# Side-chain changes in a minibinder against glia maturation factor

Target, glia maturation factor: MSDSLVVCEVDPELKEKLRKFRFRKETDNAAIIMKVDKDRQMVVLEEEFQNISPDELKMELPERQPRFVVYSYKYVHDDGRVSYPLCFIFSSPVGCKPEQQMMYAGSKNRLVQTAELTKVFEIRTTDDLTEAWLQEKLAFFR

Starting binder: NEELRRGIRETEEKKEIGIQIFFKLVDILQILKDQGASPERKEFVQSKLRTIYRTNLSLDAIVDALEEMLAAANQ

A model of the two together, with the target as the first chain:
Amino acid sequence: MSDSLVVCEVDPELKEKLRKFRFRKETDNAAIIMKVDKDRQMVVLEEEFQNISPDELKMELPERQPRFVVYSYKYVHDDGRVSYPLCFIFSSPVGCKPEQQMMYAGSKNRLVQTAELTKVFEIRTTDDLTEAWLQEKLAFFR
Amino acid sequence: NEELRRGIRETEEKKEIGIQIFFKLVDILQILKDQGASPERKEFVQSKLRTIYRTNLSLDAIVDALEEMLAAANQ
Repeated sequence: MSDSLVVCEVDPELKEKLRKFRFRKETDNAAIIMKVDKDRQMVVLEEEFQNISPDELKMELPERQPRFVVYSYKYVHDDGRVSYPLCFIFSSPVGCKPEQQMMYAGSKNRLVQTAELTKVFEIRTTDDLTEAWLQEKLAFFR
Repeated sequence: NEELRRGIRETEEKKEIGIQIFFKLVDILQILKDQGASPERKEFVQSKLRTIYRTNLSLDAIVDALEEMLAAANQ
């Protein structure tokens, strides 16, 4: 067992995917799910989705393992304006192994900086990821 | 065995509190980095994170980290 907390690097292929994702022009909801590859000490791409609702995205997350998500969500503001905020979601479900949770938490900020994202949210159960929850979080940013 | 089940539940609740404290300490370290804090202040927090990690969220390591951070804040 390592004596030190590992801060994982971002896999270069994932970094390029995140760059392209940030500049996507499509208007559907889309997501990238990322995981820590412990053997490589890297955050890597796990899966990409197009046309995926918050409720569908919730079902793609493991209930007992941590994951990182970047989600492009079509958000309709109170005045009718439409935007496509990029949401970073750290899913760290209660009951995951402490080593996994600490390794993900220790690697989160480097990933967020690499993805150049500012809307960062955390959930402690996959059930928390709902459209209502996301709309509430996004309402704070107006 | 109900007594054993209660002990397991209480242990899991303490682990959850410890994880949340660990997450907060990671965020504090990031704030210190963003603010350009001294290497000494960053290392202080980093050393607490290493100890909590090394001991797999031991309650003693978490309590010690919190007490030392409170003492530093009162300086």

Every structure and outcome here is a computed prediction, and nothing has been measured.

1. Binder Asn56, in helix 2, only grazes target Pro98, Glu99 and Met102. Is the modelled interaction likely to be reinforced by N56Y? Prediction: No, it is likely to be badly undermined, and the starting design remains the running best. The variant has no reliable placement on the target, so its contacts are unknown. A large ring may not fit so close to the target helix.

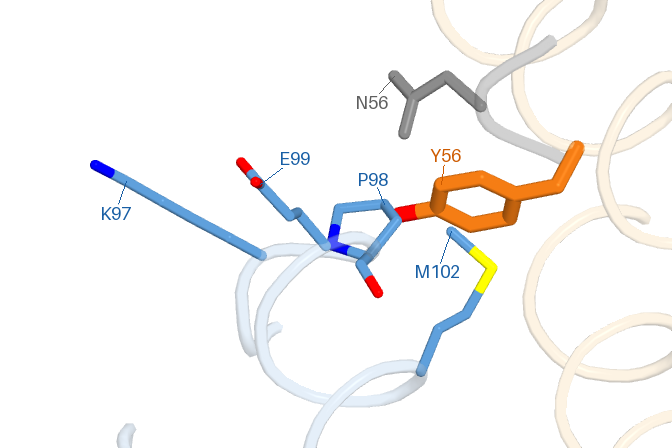
N56Y beside target Lys97, Pro98, Glu99 and Met102, with the old side chain gray, the new one orange and target residues blue. Each close-up shows one of several predicted models, with close polar atoms joined by dashes; the text goes by what most predictions agree on, which may be fewer bonds.

2. Binder Ile19, in helix 1, rests against target Pro98 and Gln101. Does I19W reduce the binder's predicted affinity? Prediction: Yes, it reduces it sharply, and the change is dropped. No dependable complex emerges. Isoleucine probably matches this spot in size and shape, leaving too little room for tryptophan's double ring.

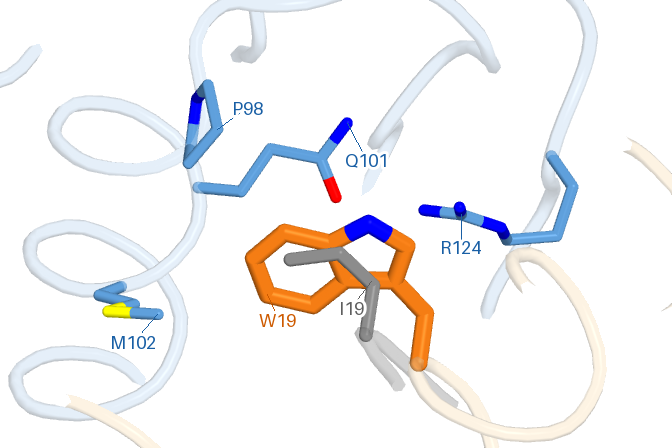
I19W with target Pro98, Gln101, Met102 and Arg124.

3. Binder Phe23, in helix 1, nestles among target Phe90, Ser92, Gln101 and Ala105, while Arg54 in helix 2 makes no lasting contact. Rate F23Y/R54K: does it help, hurt or have no effect? Prediction: It hurts greatly, and neither change is kept. The binder's position becomes uncertain. Burying a hydroxyl without a hydrogen-bond partner at position 23 is a plausible cause, but this round cannot separate the two changes.

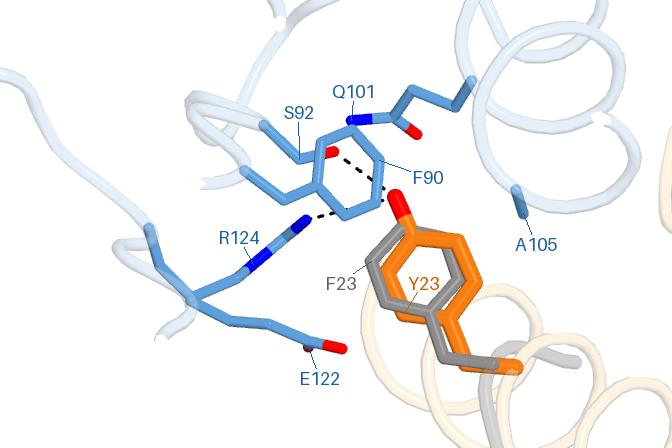
F23Y among target Phe90, Ser92, Gln101 and Ala105.

4. Binder Asp27, in helix 1, forms a salt bridge with target Lys108. Binder Tyr53, in helix 2, lies against target Ser4, Leu5, Glu99 and Met102 and hydrogen-bonds to Glu99. Is the D27S/Y53W variant's computed binding stronger or weaker? Prediction: Much weaker, so both changes are discarded. No trustworthy arrangement is found. Serine cannot supply the charge for a salt bridge, and tryptophan is bulkier than tyrosine and lacks its hydroxyl, so either or both could be responsible.

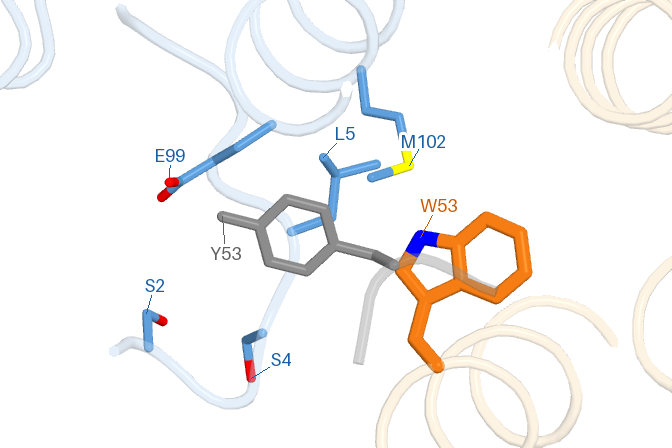
Y53W near target Ser4, Leu5, Glu99 and Met102.

5. Binder Leu57, in helix 2, touches target Pro98 and Met102. Is L57Y likely to reinforce the modelled interaction? Prediction: No, it likely leaves it about as it is, and the running best stands. Tyr57 has no stable contact, and binder Tyr53 loses target Leu5. Meanwhile binder Lys15, Ile19 and Val26 gain contact with target Pro98, Met102 and Ala105, respectively. Gains along helix 1 may offset the losses on helix 2.

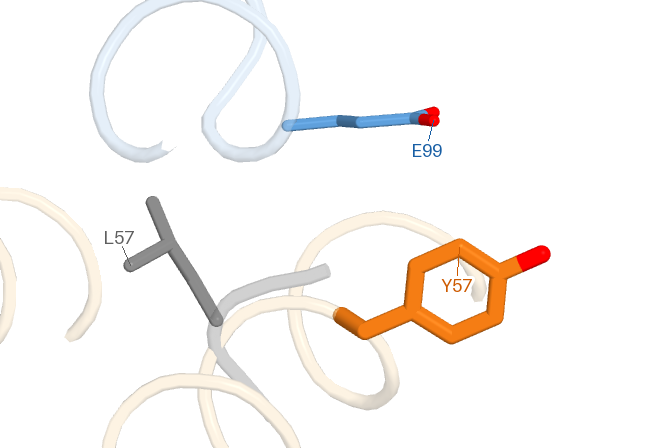
L57Y with target Glu99.

6. Binder Asp34, in helix 1, just brushes target Gln113. Does D34G lower the expected affinity? Prediction: Yes, it lowers it, so Asp34 stays. The variant cannot be placed with confidence. So marginal a contact hardly explains the loss, and it may be that flexible glycine loosens the helix.

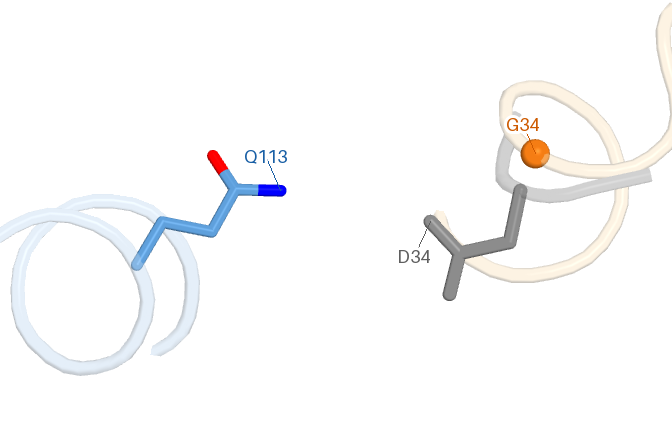
D34G with target Gln113.

7. The ring of binder Phe23 sits against target Phe90, Ser92, Gln101 and Ala105, where a strand, a loop and a helix meet. Is F23N helpful, harmful or neutral? Prediction: Harmful, and Phe23 is retained. The modelled complex is too uncertain to show new contacts. A small polar amide probably cannot replace a nonpolar ring beside target Phe90 and Ala105.

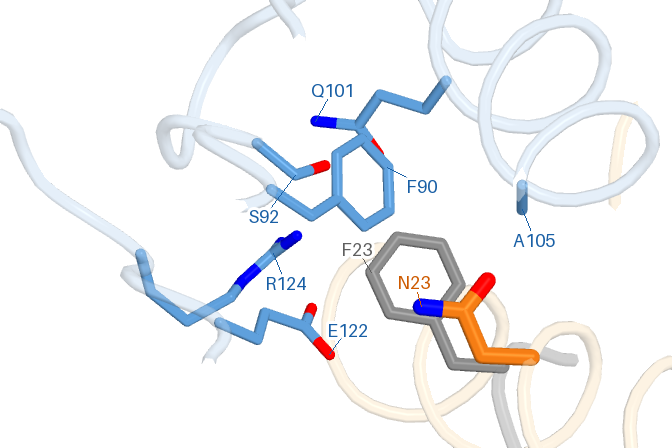
F23N among target Phe90, Ser92, Gln101 and Ala105.

8. Binder Ile19 presents a branched hydrocarbon to target Pro98 and Gln101. Which word fits the I19Q variant's predicted binding, stronger or weaker? Prediction: Far weaker, and the change is set aside. No convincing pose appears. Since both polar glutamine and bulky tryptophan fare badly, this position seems to need a side chain that is compact as well as nonpolar.

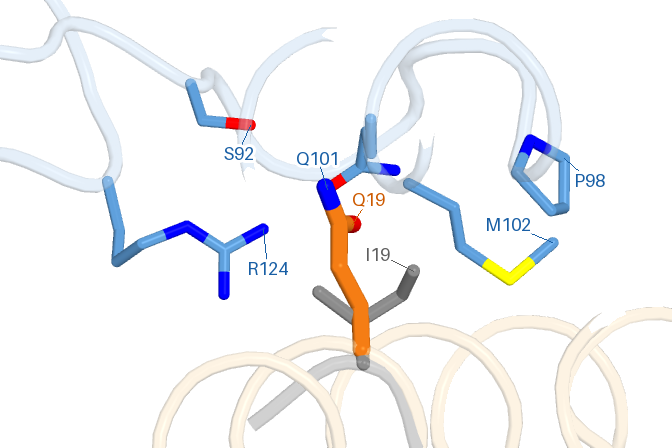
I19Q near target Pro98, Gln101 and Met102.

9. Binder Glu16, in helix 1, leans on target Val94 and forms a salt bridge with target Arg124, both in loops. Is the computed interaction likely to be reinforced by E16W? Prediction: No, it is likely to be severely undermined, so Glu16 remains. Where the variant would sit is unclear. Tryptophan removes the charge that pairs with arginine, and its bulk may also crowd the loops.

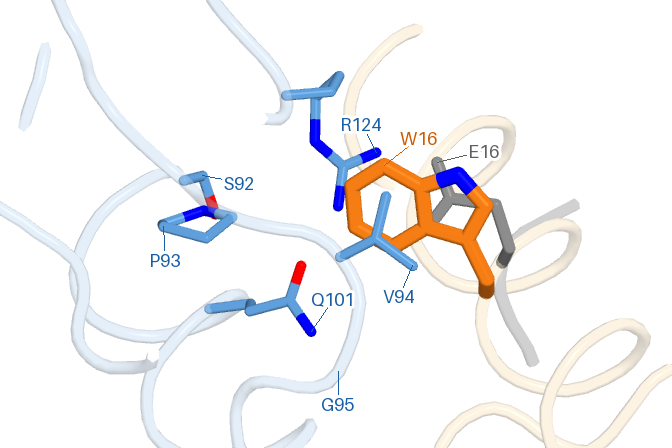
E16W near target Ser92, Pro93, Val94, Gly95, Gln101 and Arg124.

10. Binder Tyr53 spans target Ser4, Leu5, Glu99 and Met102, with a hydrogen bond to Glu99. Does Y53L reduce the modelled affinity? Prediction: Yes, by a wide margin, and the starting design is still the running best. The variant finds no well-defined position. Leucine's side chain cannot form the hydrogen bond and is probably too short to link the target's N-terminal loop with its helix.

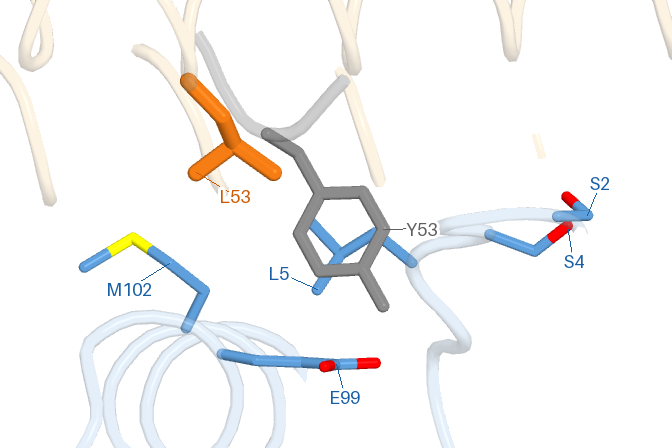
Y53L near target Ser4, Leu5, Glu99 and Met102.

11. Asn1, in the loop at the binder's N-terminus, has no persistent contact with the target. Rate N1S: helps, hurts or neutral? Prediction: It helps greatly, and this variant becomes the running best. Ser1 has no persistent contact either. Binder Lys15, Ile19 and Val26 now reach target Pro98, Met102 and Ala105, respectively, while binder Leu57 loses Met102. The same gains accompany L57Y without benefit, so the contacts do not readily explain the result. An effect on how helix 1 begins is possible.

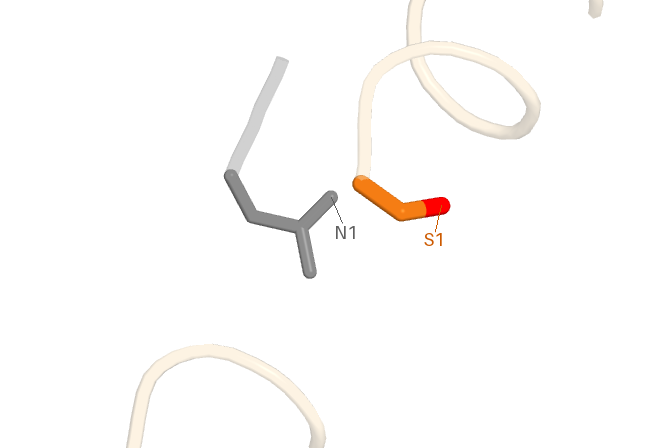
N1S, with no target residue near enough to be drawn.

12. Binder Phe22, in helix 1, contacts target Leu5, Met102 and Ala105, while Glu68 in helix 2 has no regular partner on the target. Is predicted binding stronger or weaker with F22Y/E68A? Prediction: Stronger, and both changes join N1S in the running best. Tyr22 keeps Met102 and Ala105 and trades the Leu5 contact for a hydrogen bond to the backbone of target Ser4, a residue that binder Arg50 now also touches. Ala68 stays out of the interface. Binder Phe23, Val26 and Tyr53 lose contact with target Arg124, Ala105 and Leu5, respectively. The new hydroxyl may secure the target's N-terminal loop, though neither change is tested alone.

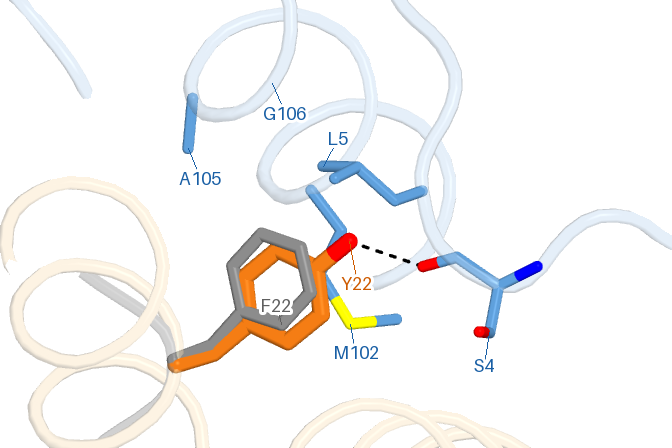
F22Y with target Ser4, Leu5, Met102, Ala105 and Gly106.

13. Binder Gln30, in helix 1, lies against target Asn109. Is Q30N likely to reinforce the predicted interaction? Prediction: No, it likely undermines it, and Gln30 is kept. Asn30 still touches Asn109, but binder Asp27 loses a hydrogen bond to that residue, and binder Leu57 parts from target Glu99. Being one methylene shorter, asparagine may maintain its contact only by shifting the binder.

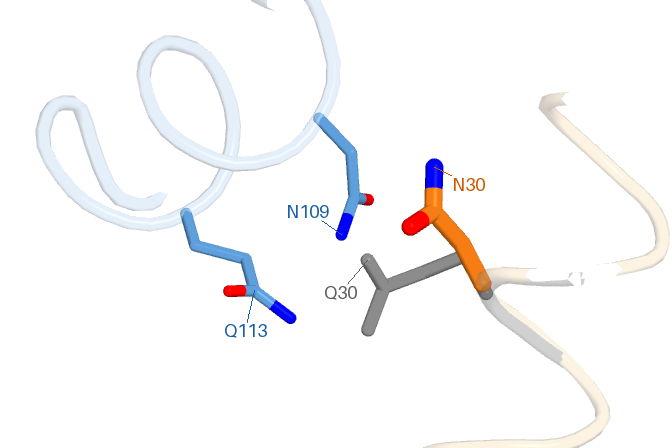
Q30N with target Asn109 and Gln113.

14. In the running best, binder Lys15 in helix 1 touches target Pro98. Does K15I reduce the computed affinity? Prediction: No, it raises it, and the change is carried forward. Ile15 keeps the Pro98 contact, and binder Leu57 regains target Met102. A compact hydrocarbon probably suits proline's nonpolar ring better than a flexible, charged lysine does.

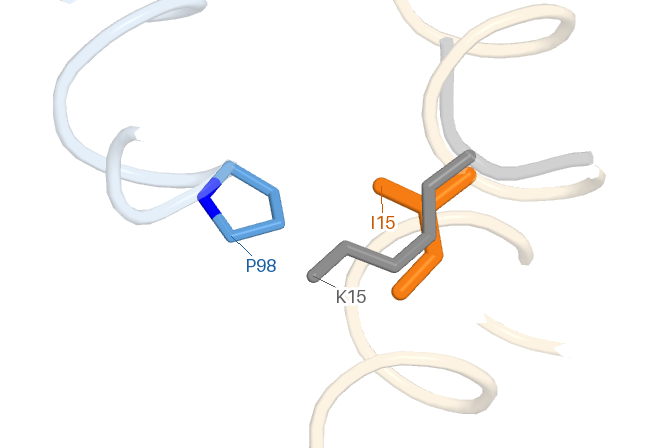
K15I with target Pro98.

15. Binder Lys33, in helix 1, makes no sustained contact with the target. Does K33G help, hurt or make no difference? Prediction: It hurts a great deal and is rejected. Gly33 makes no sustained contact either, yet binder Ile15 loses target Pro98, Ile19 loses Met102, and Tyr22 loses its hydrogen bond to Ser4. On helix 2, binder Arg50 gains a hydrogen bond to the backbone of target Asp3, and binder Tyr53 meets and hydrogen-bonds to target Glu99. As with D34G, glycine may destabilize helix 1, at a cost these gains do not appear to cover.

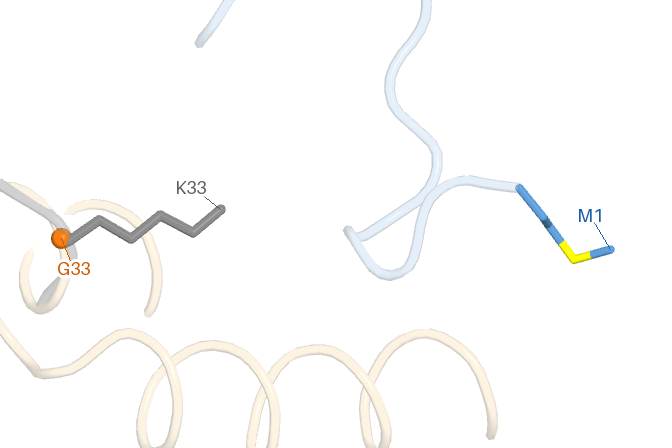
K33G with target Met1.

16. Binder Lys33 remains in the running best, without a steady partner on the target. Pick the word for the K33I variant's expected binding: stronger or weaker? Prediction: Neither, as it is about equal, and Lys33 stays. Ile33 also lacks a steady partner, and the other contacts are unchanged. This suggests that the trouble with glycine lies in backbone flexibility more than in the loss of lysine's charge.

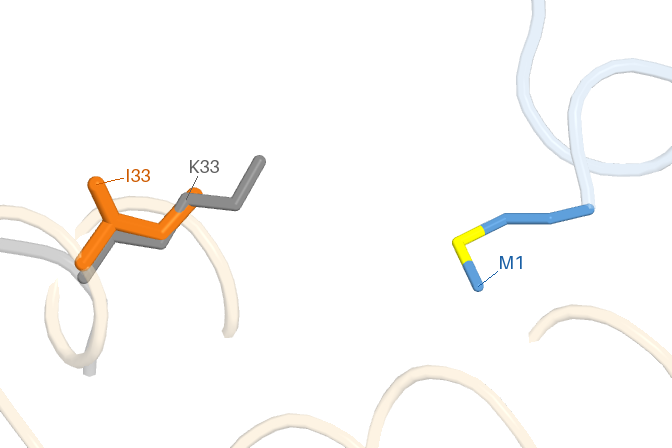
K33I with target Met1.

The best design overall carries N1S/K15I/F22Y/E68A. Its interface is modelled with confidence, and it is predicted to bind far better than the starting design.

Final binder: SEELRRGIRETEEKIEIGIQIYFKLVDILQILKDQGASPERKEFVQSKLRTIYRTNLSLDAIVDALEAMLAAANQ

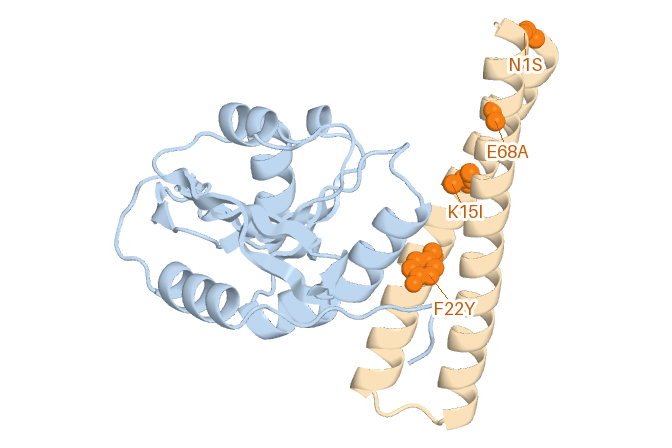
The whole final complex, with the target pale blue, the binder pale orange and the side chains that differ from the start as orange spheres.

Against this target, the predictions favor a binder that covers the helical surface around Pro98, Gln101, Met102 and Ala105 with closely fitted, largely nonpolar side chains. On binder helix 1, that means compact hydrocarbons such as isoleucine at 15 and 19, and phenylalanine at 23 reaching toward target Phe90. Tyrosine at 22 can add a hydrogen bond to the backbone of target Ser4, although its benefit is seen only together with E68A. On helix 2, Tyr53 links target Ser4 and Met102, with Asn56 and Leu57 also against Met102.

Around this core, the favored design sets acidic side chains opposite basic ones: binder Glu16 with target Arg124, Asp27 with Lys108, and Asp60 and Asp64, which no round varies, with Lys97. Glutamine is preferred to asparagine at binder position 30, beside target Asn109. The predictions argue against large rings at 16, 19 and 56, polar amides at 19 and 23, leucine at 53, and glycine at 33 or 34, where the helix seems to matter even with little direct contact.